Antibody Fv variants against an FeS-binding protein from Chloroflexota

Target sequence: MSFLYGGPMSTHQLVRLTYPSNLLRVPVINQLIKEFDITVNILRAQIDAQNGWIDIELSGNMHIVEEAIQWLQNQGVKVEFIKE

Starting Fv, numbered sequentially along each chain: VH: EVQLLESGGGLVQPGGSLRLSCAASGFTVSSYAMSWVRQAPGKGLEWVSSIFRDRGLTYYADSVKGRFTISRDNSKNTLYLQMNSLRAEDTAVYYCAREPHEGPGLKVSDPVWGQGTTVTVSS VL: QAVLTQPASLSASPGASASLTCTLRSGINVGRSRIYWYQQKPGSPPQYLLRYKSDSRKQQGSGVPSRFSGSKDASANAGILLISGLQSEDEADYYCMIAYQDGLVFGGGTKLTVL

Backbone model:
Amino acid sequence: MSFLYGGPMSTHQLVRLTYPSNLLRVPVINQLIKEFDITVNILRAQIDAQNGWIDIELSGNMHIVEEAIQWLQNQGVKVEFIKE
Amino acid sequence: EVQLLESGGGLVQPGGSLRLSCAASGFTVSSYAMSWVRQAPGKGLEWVSSIFRDRGLTYYADSVKGRFTISRDNSKNTLYLQMNSLRAEDTAVYYCAREPHEGPGLKVSDPVWGQGTTVTVSS
Amino acid sequence: QAVLTQPASLSASPGASASLTCTLRSGINVGRSRIYWYQQKPGSPPQYLLRYKSDSRKQQGSGVPSRFSGSKDASANAGILLISGLQSEDEADYYCMIAYQDGLVFGGGTKLTVL
């Protein structure tokens, strides 16, 4: 028997974060990781002096993931849900 | 104005089935995470199941996995708990609850509880 | 070990303060946890009191008196519900709750007696 389960207990949520210009130098991802018991996986990003977006995968308890998304929005970050 | 009203409780034999309903008023059920929480006689609160807004992802306590199904009917603004293979330890008051959640547009909402409906599993 | 541990009972005098603790299991960081508090009187459903993560991220339930407040004791890995100016109507069971694993978990509850 080699087909035993191995998947995570929680689901994940893919999102694109778009930073307003005043947040480009703020360590938002570092703050996110410190404040919430979730796993953040960075998939791709494009950040320059004028624009910044990052695609991330949030994994963990969905109650905490939804709290984290609200916290990002309250910081002024645009959050867009991405389908895989 | 926000209210939750449970119904469908009753006496059922072990191995039987029962469907609980929770009619919501004053808010849209699909815009919030909703849960069932139970309380056995003389005992504390126990989370049973949650259904999340939008995508409708569902989660269950280990004690009920595979036996209970949470669902909602958005046209009736109603939450359900289908309970199968009932056991004596499922005897409890079952509360419907709107979970504390920032809904769309950054609104902060209080948790809201119904009055409960009693399920007794006994031969 | 229980995920959340609350003392079974606590007594305090009218007008005094009561400090109700909710201790998280080793391995769960109280600093990263949002702690919800509920009051339940006999024969009634639970009533939401407040939620607390930090002083900048907290929310008082609608109509809940300001004498109810939340805090944390990091050294004890515990959430705290403080009730000041105790009144006889505060006699009730009090539950804490957090998000844990796939869902939610409640503490065992504390029966507060005001005498």
């Amino acid at each position: 028997m080699s087909f035993l389960y191995g998947g995570p207990m929680s689901t994940h949520q893919l999102v694109r974060l778009t930073y307003p210009s005043n947040l480009l130098r703020v360590p938002v991802i570092n703050q996110l990781i410190k404040e919430f018991d979730i796993t953040v996986n960075i998939l791709r990003a494009q950040i320059d002096a004028q624009n910044g977006w990052i695609d991330i995968e949030l994994s963990g308890n969905m109650h905490i993931v939804e709290e984290a998304i609200q916290w990002l929005q309250n910081q002024g970050v645009k959050v867009e849900f991405i389908k895989e | 104005e926000v209210q939750l009203l449970e119904s469908g409780g009753g006496l059922v034999q072990p191995g039987g089935s029962l469907r609980l309903s929770c009619a919501a008023s004053g808010f849209t059920v699909s815009s919030y995470a909703m849960s069932w929480v139970r309380q056995a006689p003389g005992k504390g609160l126990e989370w049973v199941s949650s259904i999340f807004r939008d995508r409708g992802l569902t989660y269950y306590a280990d004690s009920v996995k595979g036996r209970f199904t949470i669902s909602r009917d958005n046209s009736k603004n109603t939450l359900y708990l289908q309970m199968n293979s009932l056991r004596a330890e499922d005897t409890a008051v079952y509360y419907c609850a709107r979970e504390p959640h920032e809904g769309p547009g950054l609104k902060v909402s209080d948790p809201v509880w119904g009055q409960g409906t009693t399920v007794t599993v006994s031969s | 070990q229980a995920v959340l541990t609350q003392p079974a009972s606590l007594s305090a005098s009218p007008g005094a303060s009561a400090s109700l603790t909710c201790t998280l299991r080793s391995g769960i960081n109280v600093g990263r946890s949002r702690i919800y508090w509920y009051q339940q009187k006999p024969g009634s459903p639970p009533q939401y009191l407040l939620r607390y993560k930090s002083d900048s991220r907290k929310q008082q339930g609608s109509g809940v008196p300001s004498r109810f407040s939340g805090s944390k004791d990091a050294s004890a890995n515990a959430g705290i519900l403080l009730i000041s100016g105790l009144q006889s109507e505060d006699e009730a069971d009090y539950y804490c709750m957090i998000a844990y694993q796939d869902g939610l978990v409640f503490g065992g509850g504390t029966k507060l007696t005001v005498l």

All structures and binding effects described here were predicted by computation, and none was measured experimentally.

1. The first design made three heavy-chain changes: L to S at position 57, E to F at 102 and L to G at 106. The old residues touched target T11, Q70 and Q73, respectively. Predicted affinity was about level, so the starting Fv remained the baseline. F102 still lay against Q70, while both leucine contacts faded. Gains elsewhere, including a salt bridge from heavy-chain R55 to target E84, may have compensated.

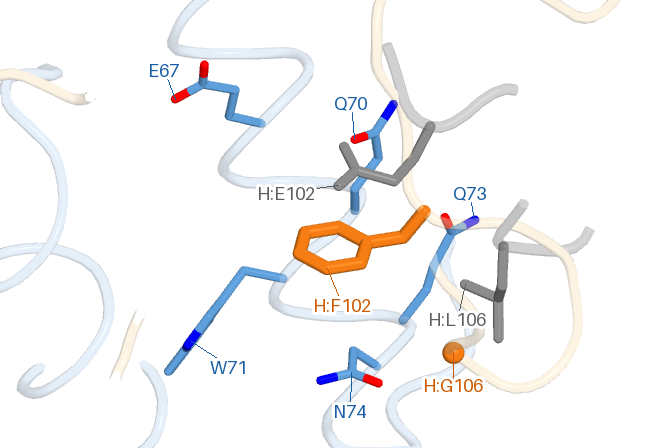
Heavy-chain E to F at 102 and L to G at 106 near target Q70, Q73 and N74, with old side chains gray, new ones orange and target residues blue. The close-ups each come from a single predicted structure, whose polar contacts are dashed; the text counts only contacts that most of the models share.

2. Light-chain R32, which hydrogen-bonded to the target's F36 backbone and touched its D37, became K. In this binder, the change made little difference to predicted binding and was not kept. Lysine only grazed target I33, K34 and E35, but new hydrogen bonds from the heavy chain to target H63 and N74 possibly offset the loss.

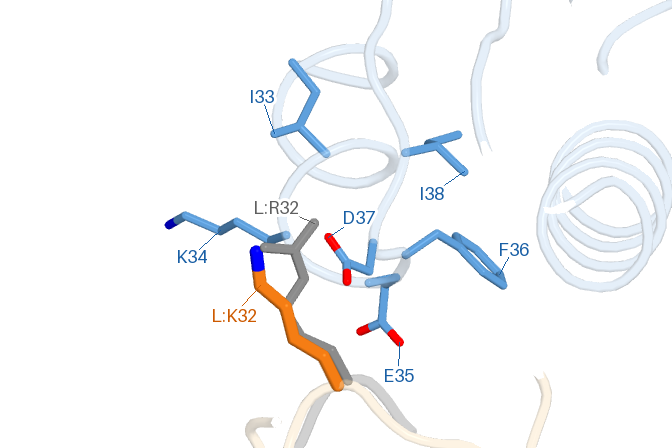
Light-chain R to K at 32, beside target I33 through I38.

3. Heavy-chain F52, which rested against target M62, H63 and E66, became N. Relative to the baseline, the modelled interaction was weaker, and F52 stayed. The variant could not be placed reliably on the target, but a small polar amide probably could not replace the ring's broad packing surface.

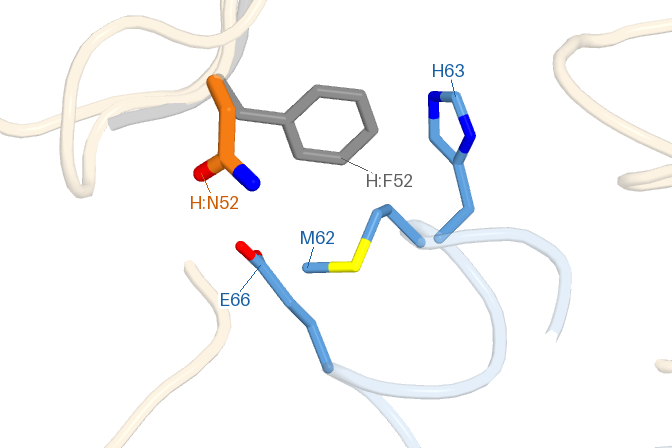
Heavy-chain F to N at 52, overlaid on the earlier pose, with target M62, H63 and E66.

4. Heavy-chain D54, which had no consistent target contact, became I. Predicted binding improved, and this design became the baseline. Isoleucine settled against target M62, E66, I69 and F81 as the pose shifted, adding hydrogen bonds to target H63, E66 and Q70 while shedding some packing elsewhere. A hydrocarbon probably suited this largely nonpolar patch better than a carboxylate, which E66 could also have repelled.

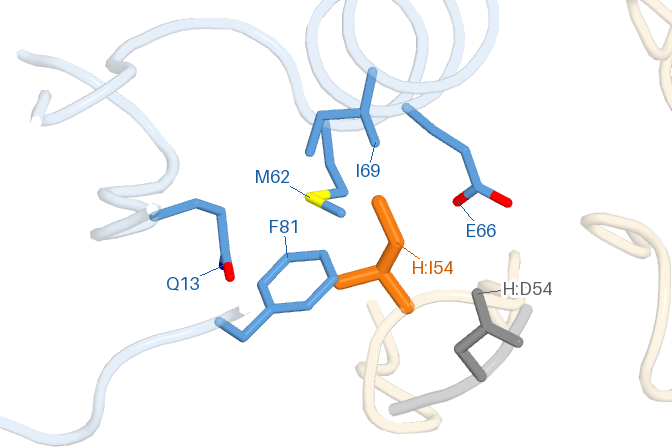
Heavy-chain D to I at 54, with the old binder overlaid on the new pose, near target M62, E66, I69 and F81.

5. Light-chain G103, whose backbone hydrogen-bonded to target N61, became R. Computed binding went down, so glycine was retained. Arginine only brushed target N61 and H63, and the hydrogen bond disappeared. The loop may have needed glycine's small size or flexibility to approach closely.

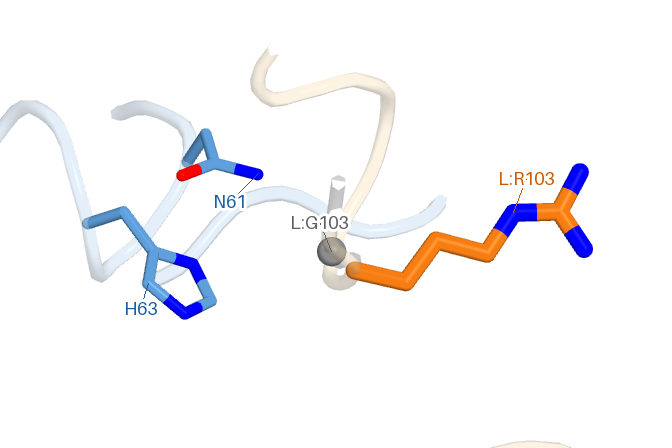
Light-chain G to R at 103, with target N61 and H63.

6. Heavy-chain R53 became N. Arginine had touched target E66 and Q70, making a salt bridge and a backbone hydrogen bond with E66. Predicted affinity was essentially flat, and the baseline stood. Asparagine kept only the backbone bond, suggesting that the salt bridge was dispensable.

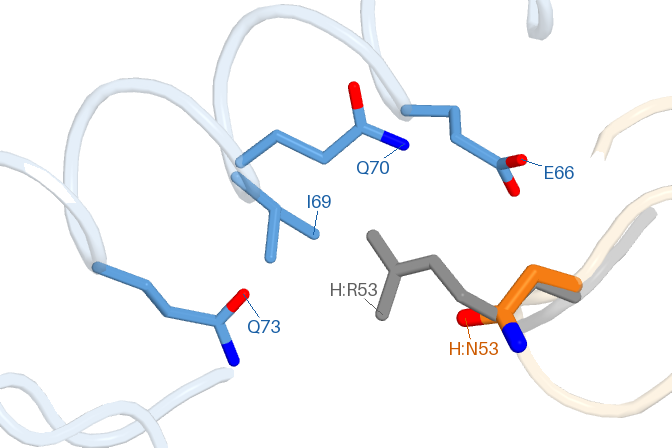
Heavy-chain R to N at 53, with target E66, I69, Q70 and Q73.

7. Heavy-chain Y59 became I. Tyrosine had hydrogen-bonded to target T11 and the S10 backbone, and packed against T11 and M62. The change left modelled binding much the same and was not adopted. Isoleucine touched target H63 instead, and light-chain Y36 gained a hydrogen bond to target E67, perhaps balancing the losses.

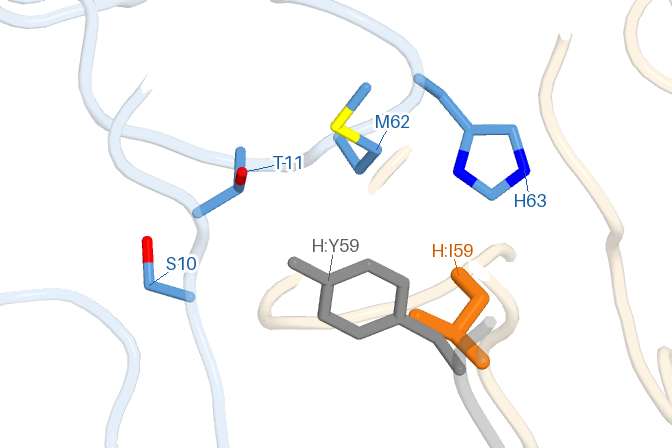
Heavy-chain Y to I at 59, with target S10, T11, M62 and H63.

8. Heavy-chain R53, the salt-bridge partner of target E66, became E. Relative to the baseline, the predicted interaction was far weaker, and arginine stayed. No dependable pose emerged. Since neutral asparagine had been tolerated, the likely cause was repulsion from E66 rather than loss of the bridge.

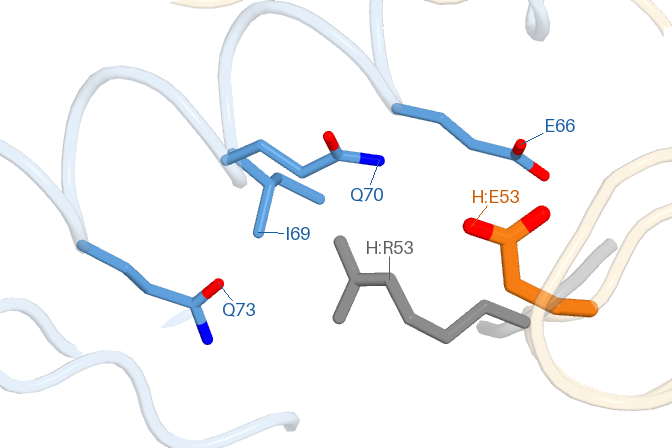
Heavy-chain R to E at 53, with target E66, I69, Q70 and Q73.

9. Heavy-chain A33, in only glancing contact with target E66, became F. Computed binding suffered greatly, and the change was dropped. The new contacts could not be established, but a bulky ring plausibly overcrowded a space suited to a methyl group.

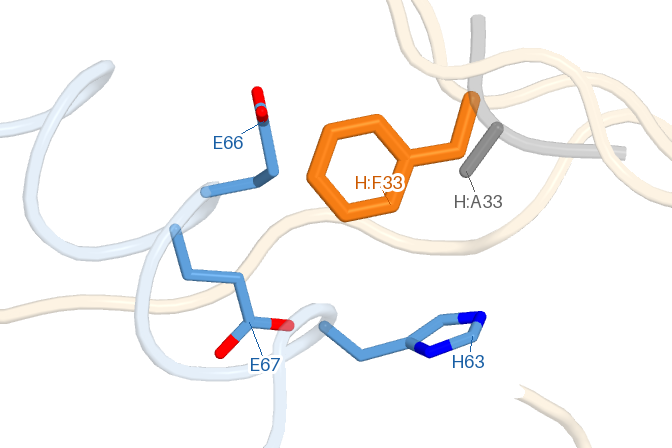
Heavy-chain A to F at 33, with target H63, E66 and E67.

10. Heavy-chain I54, nestled against target M62, E66, I69 and F81, became Y. Predicted binding fell, so isoleucine remained. Tyrosine touched target Q13 and made a backbone hydrogen bond to E66, but lost the earlier packing. The patch apparently preferred a compact aliphatic group to either a large polar ring or the original aspartate.

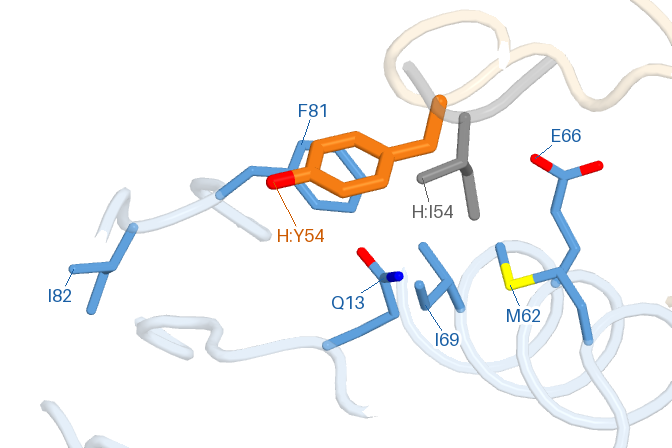
Heavy-chain I to Y at 54, with target Q13, M62, E66, I69 and F81.

11. This design combined A to H at heavy-chain position 33 with R to H at light-chain 57 and A to L at light-chain 99. Heavy-chain A33 had grazed target E66, light-chain R57 had formed a salt bridge with target E35, and light-chain A99 had touched target N61 and I64. Predicted affinity dropped sharply, and none was kept. No reliable pose was found. Crowding at position 33 would fit design 9, but the other changes could also have contributed.

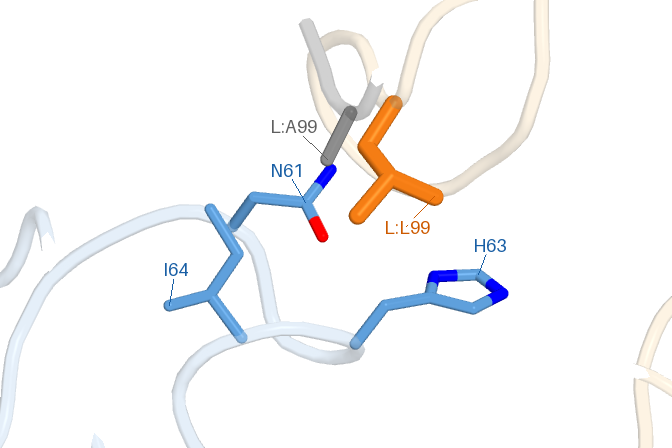
Light-chain A to L at 99, with target N61, H63 and I64.

12. Three light-chain changes came together: D to E at position 55, A to P at 99 and D to N at 102. D55 had no stable contact, A99 touched target N61 and I64, and D102 skimmed target S10 and N61. The combination scarcely altered modelled binding, and the baseline held. Glutamate remained unengaged, proline preserved alanine's contacts, and asparagine packed against target M9 and hydrogen-bonded to its backbone. The contacts did not explain why no gain followed.

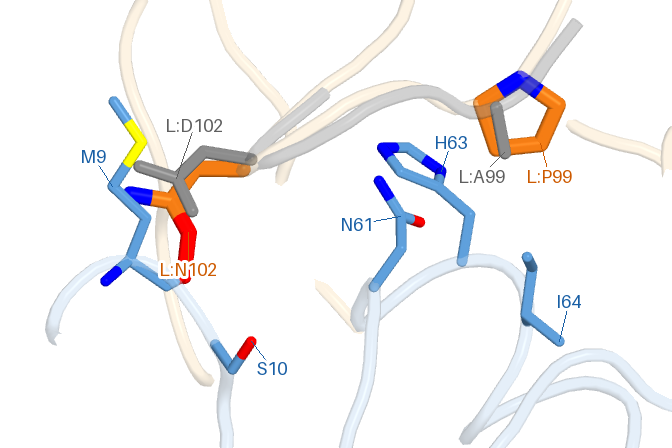
Light-chain D to N at 102 and A to P at 99, with target M9, S10, N61 and I64.

13. Heavy-chain Y59, which hydrogen-bonded to target S10 and T11 and touched M62, became F. The predicted interaction was about as strong as the baseline's, and tyrosine stayed. The ring still met M62, but the hydrogen bonds vanished, as did the salt bridge of heavy-chain R53. Together with design 7, this suggested that the hydroxyl contributed little.

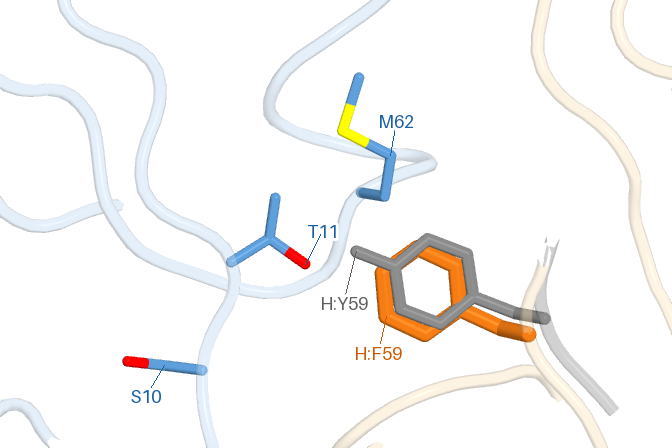
Heavy-chain Y to F at 59, with target S10, T11 and M62.

14. Three heavy-chain changes were combined: S to T at position 50, H to D at 101 and G to R at 103. The old residues hydrogen-bonded to target H63, Q70 and N74, respectively, glycine through its backbone. Computed binding improved, and all three entered the baseline. Threonine packed against H63, aspartate hardly reached Q70, and arginine lay along target Q70 and Q73. Heavy-chain P104 also met target Q73 and N74, while heavy-chain E102 no longer sat near the like-charged target E67. Better packing and less repulsion may have helped, though no single change could be credited.

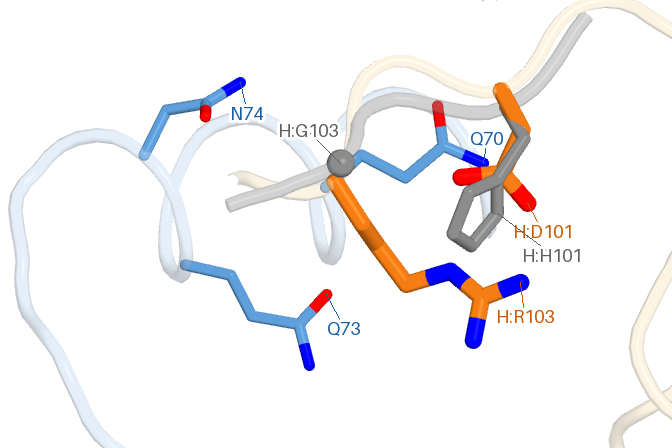
Heavy-chain G to R at 103 and H to D at 101, with the old binder overlaid on the new pose, near target Q70, Q73 and N74.

15. Light-chain Q101, whose backbone hydrogen-bonded to target N61, became G. Predicted binding went up, and the change was kept. The bond persisted, light-chain R32 gained one to the target's I33 backbone, and heavy-chain I54 lost contact with target Q13. Glycine may have let the loop settle more comfortably, although its unchanged contact offered no direct explanation.

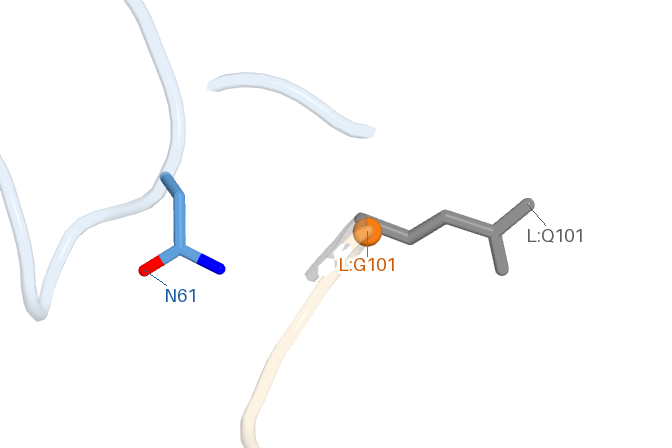
Light-chain Q to G at 101, with target N61.

Design 15 was the best overall and was predicted to bind far better than the start. It carried heavy-chain T50, I54, D101 and R103, plus light-chain G101.

Final sequence: VH: EVQLLESGGGLVQPGGSLRLSCAASGFTVSSYAMSWVRQAPGKGLEWVSTIFRIRGLTYYADSVKGRFTISRDNSKNTLYLQMNSLRAEDTAVYYCAREPDERPGLKVSDPVWGQGTTVTVSS VL: QAVLTQPASLSASPGASASLTCTLRSGINVGRSRIYWYQQKPGSPPQYLLRYKSDSRKQQGSGVPSRFSGSKDASANAGILLISGLQSEDEADYYCMIAYGDGLVFGGGTKLTVL

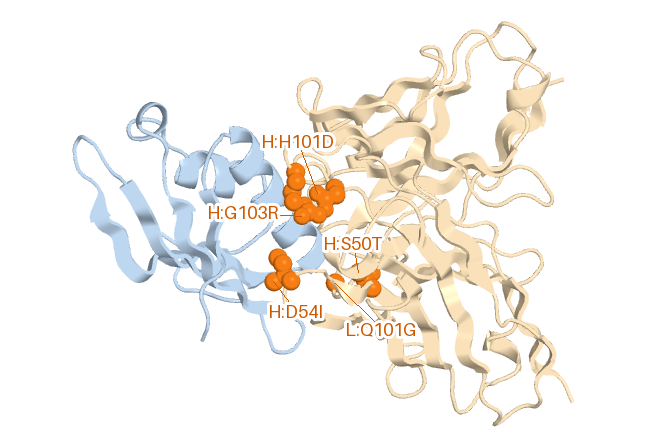
The final complex, with the target pale blue, the binder pale orange and side chains differing from the start as orange spheres.

The predictions favored nonpolar packing around target M62, H63 and F81, supplied by an aromatic ring at heavy-chain 52 and a compact aliphatic side chain at 54. Around this core, heavy-chain T50 and E99 hydrogen-bonded to target H63, the heavy-chain loop bearing D101 and R103 met target Q70, Q73 and N74, and light-chain glycines 101 and 103 offered their backbones to target N61. Basic side chains faced the target's acids: heavy-chain R53 at E66, light-chain R32 at D37, and light-chain R34, K53 and R57 at E67. Heavy-chain 53 also tolerated neutral asparagine, and heavy-chain 59 accepted other hydrophobic residues. The predictions disfavored acids at heavy-chain 53 and 54, bulk at heavy-chain 33 or light-chain 103, asparagine at heavy-chain 52, and tyrosine in place of heavy-chain I54.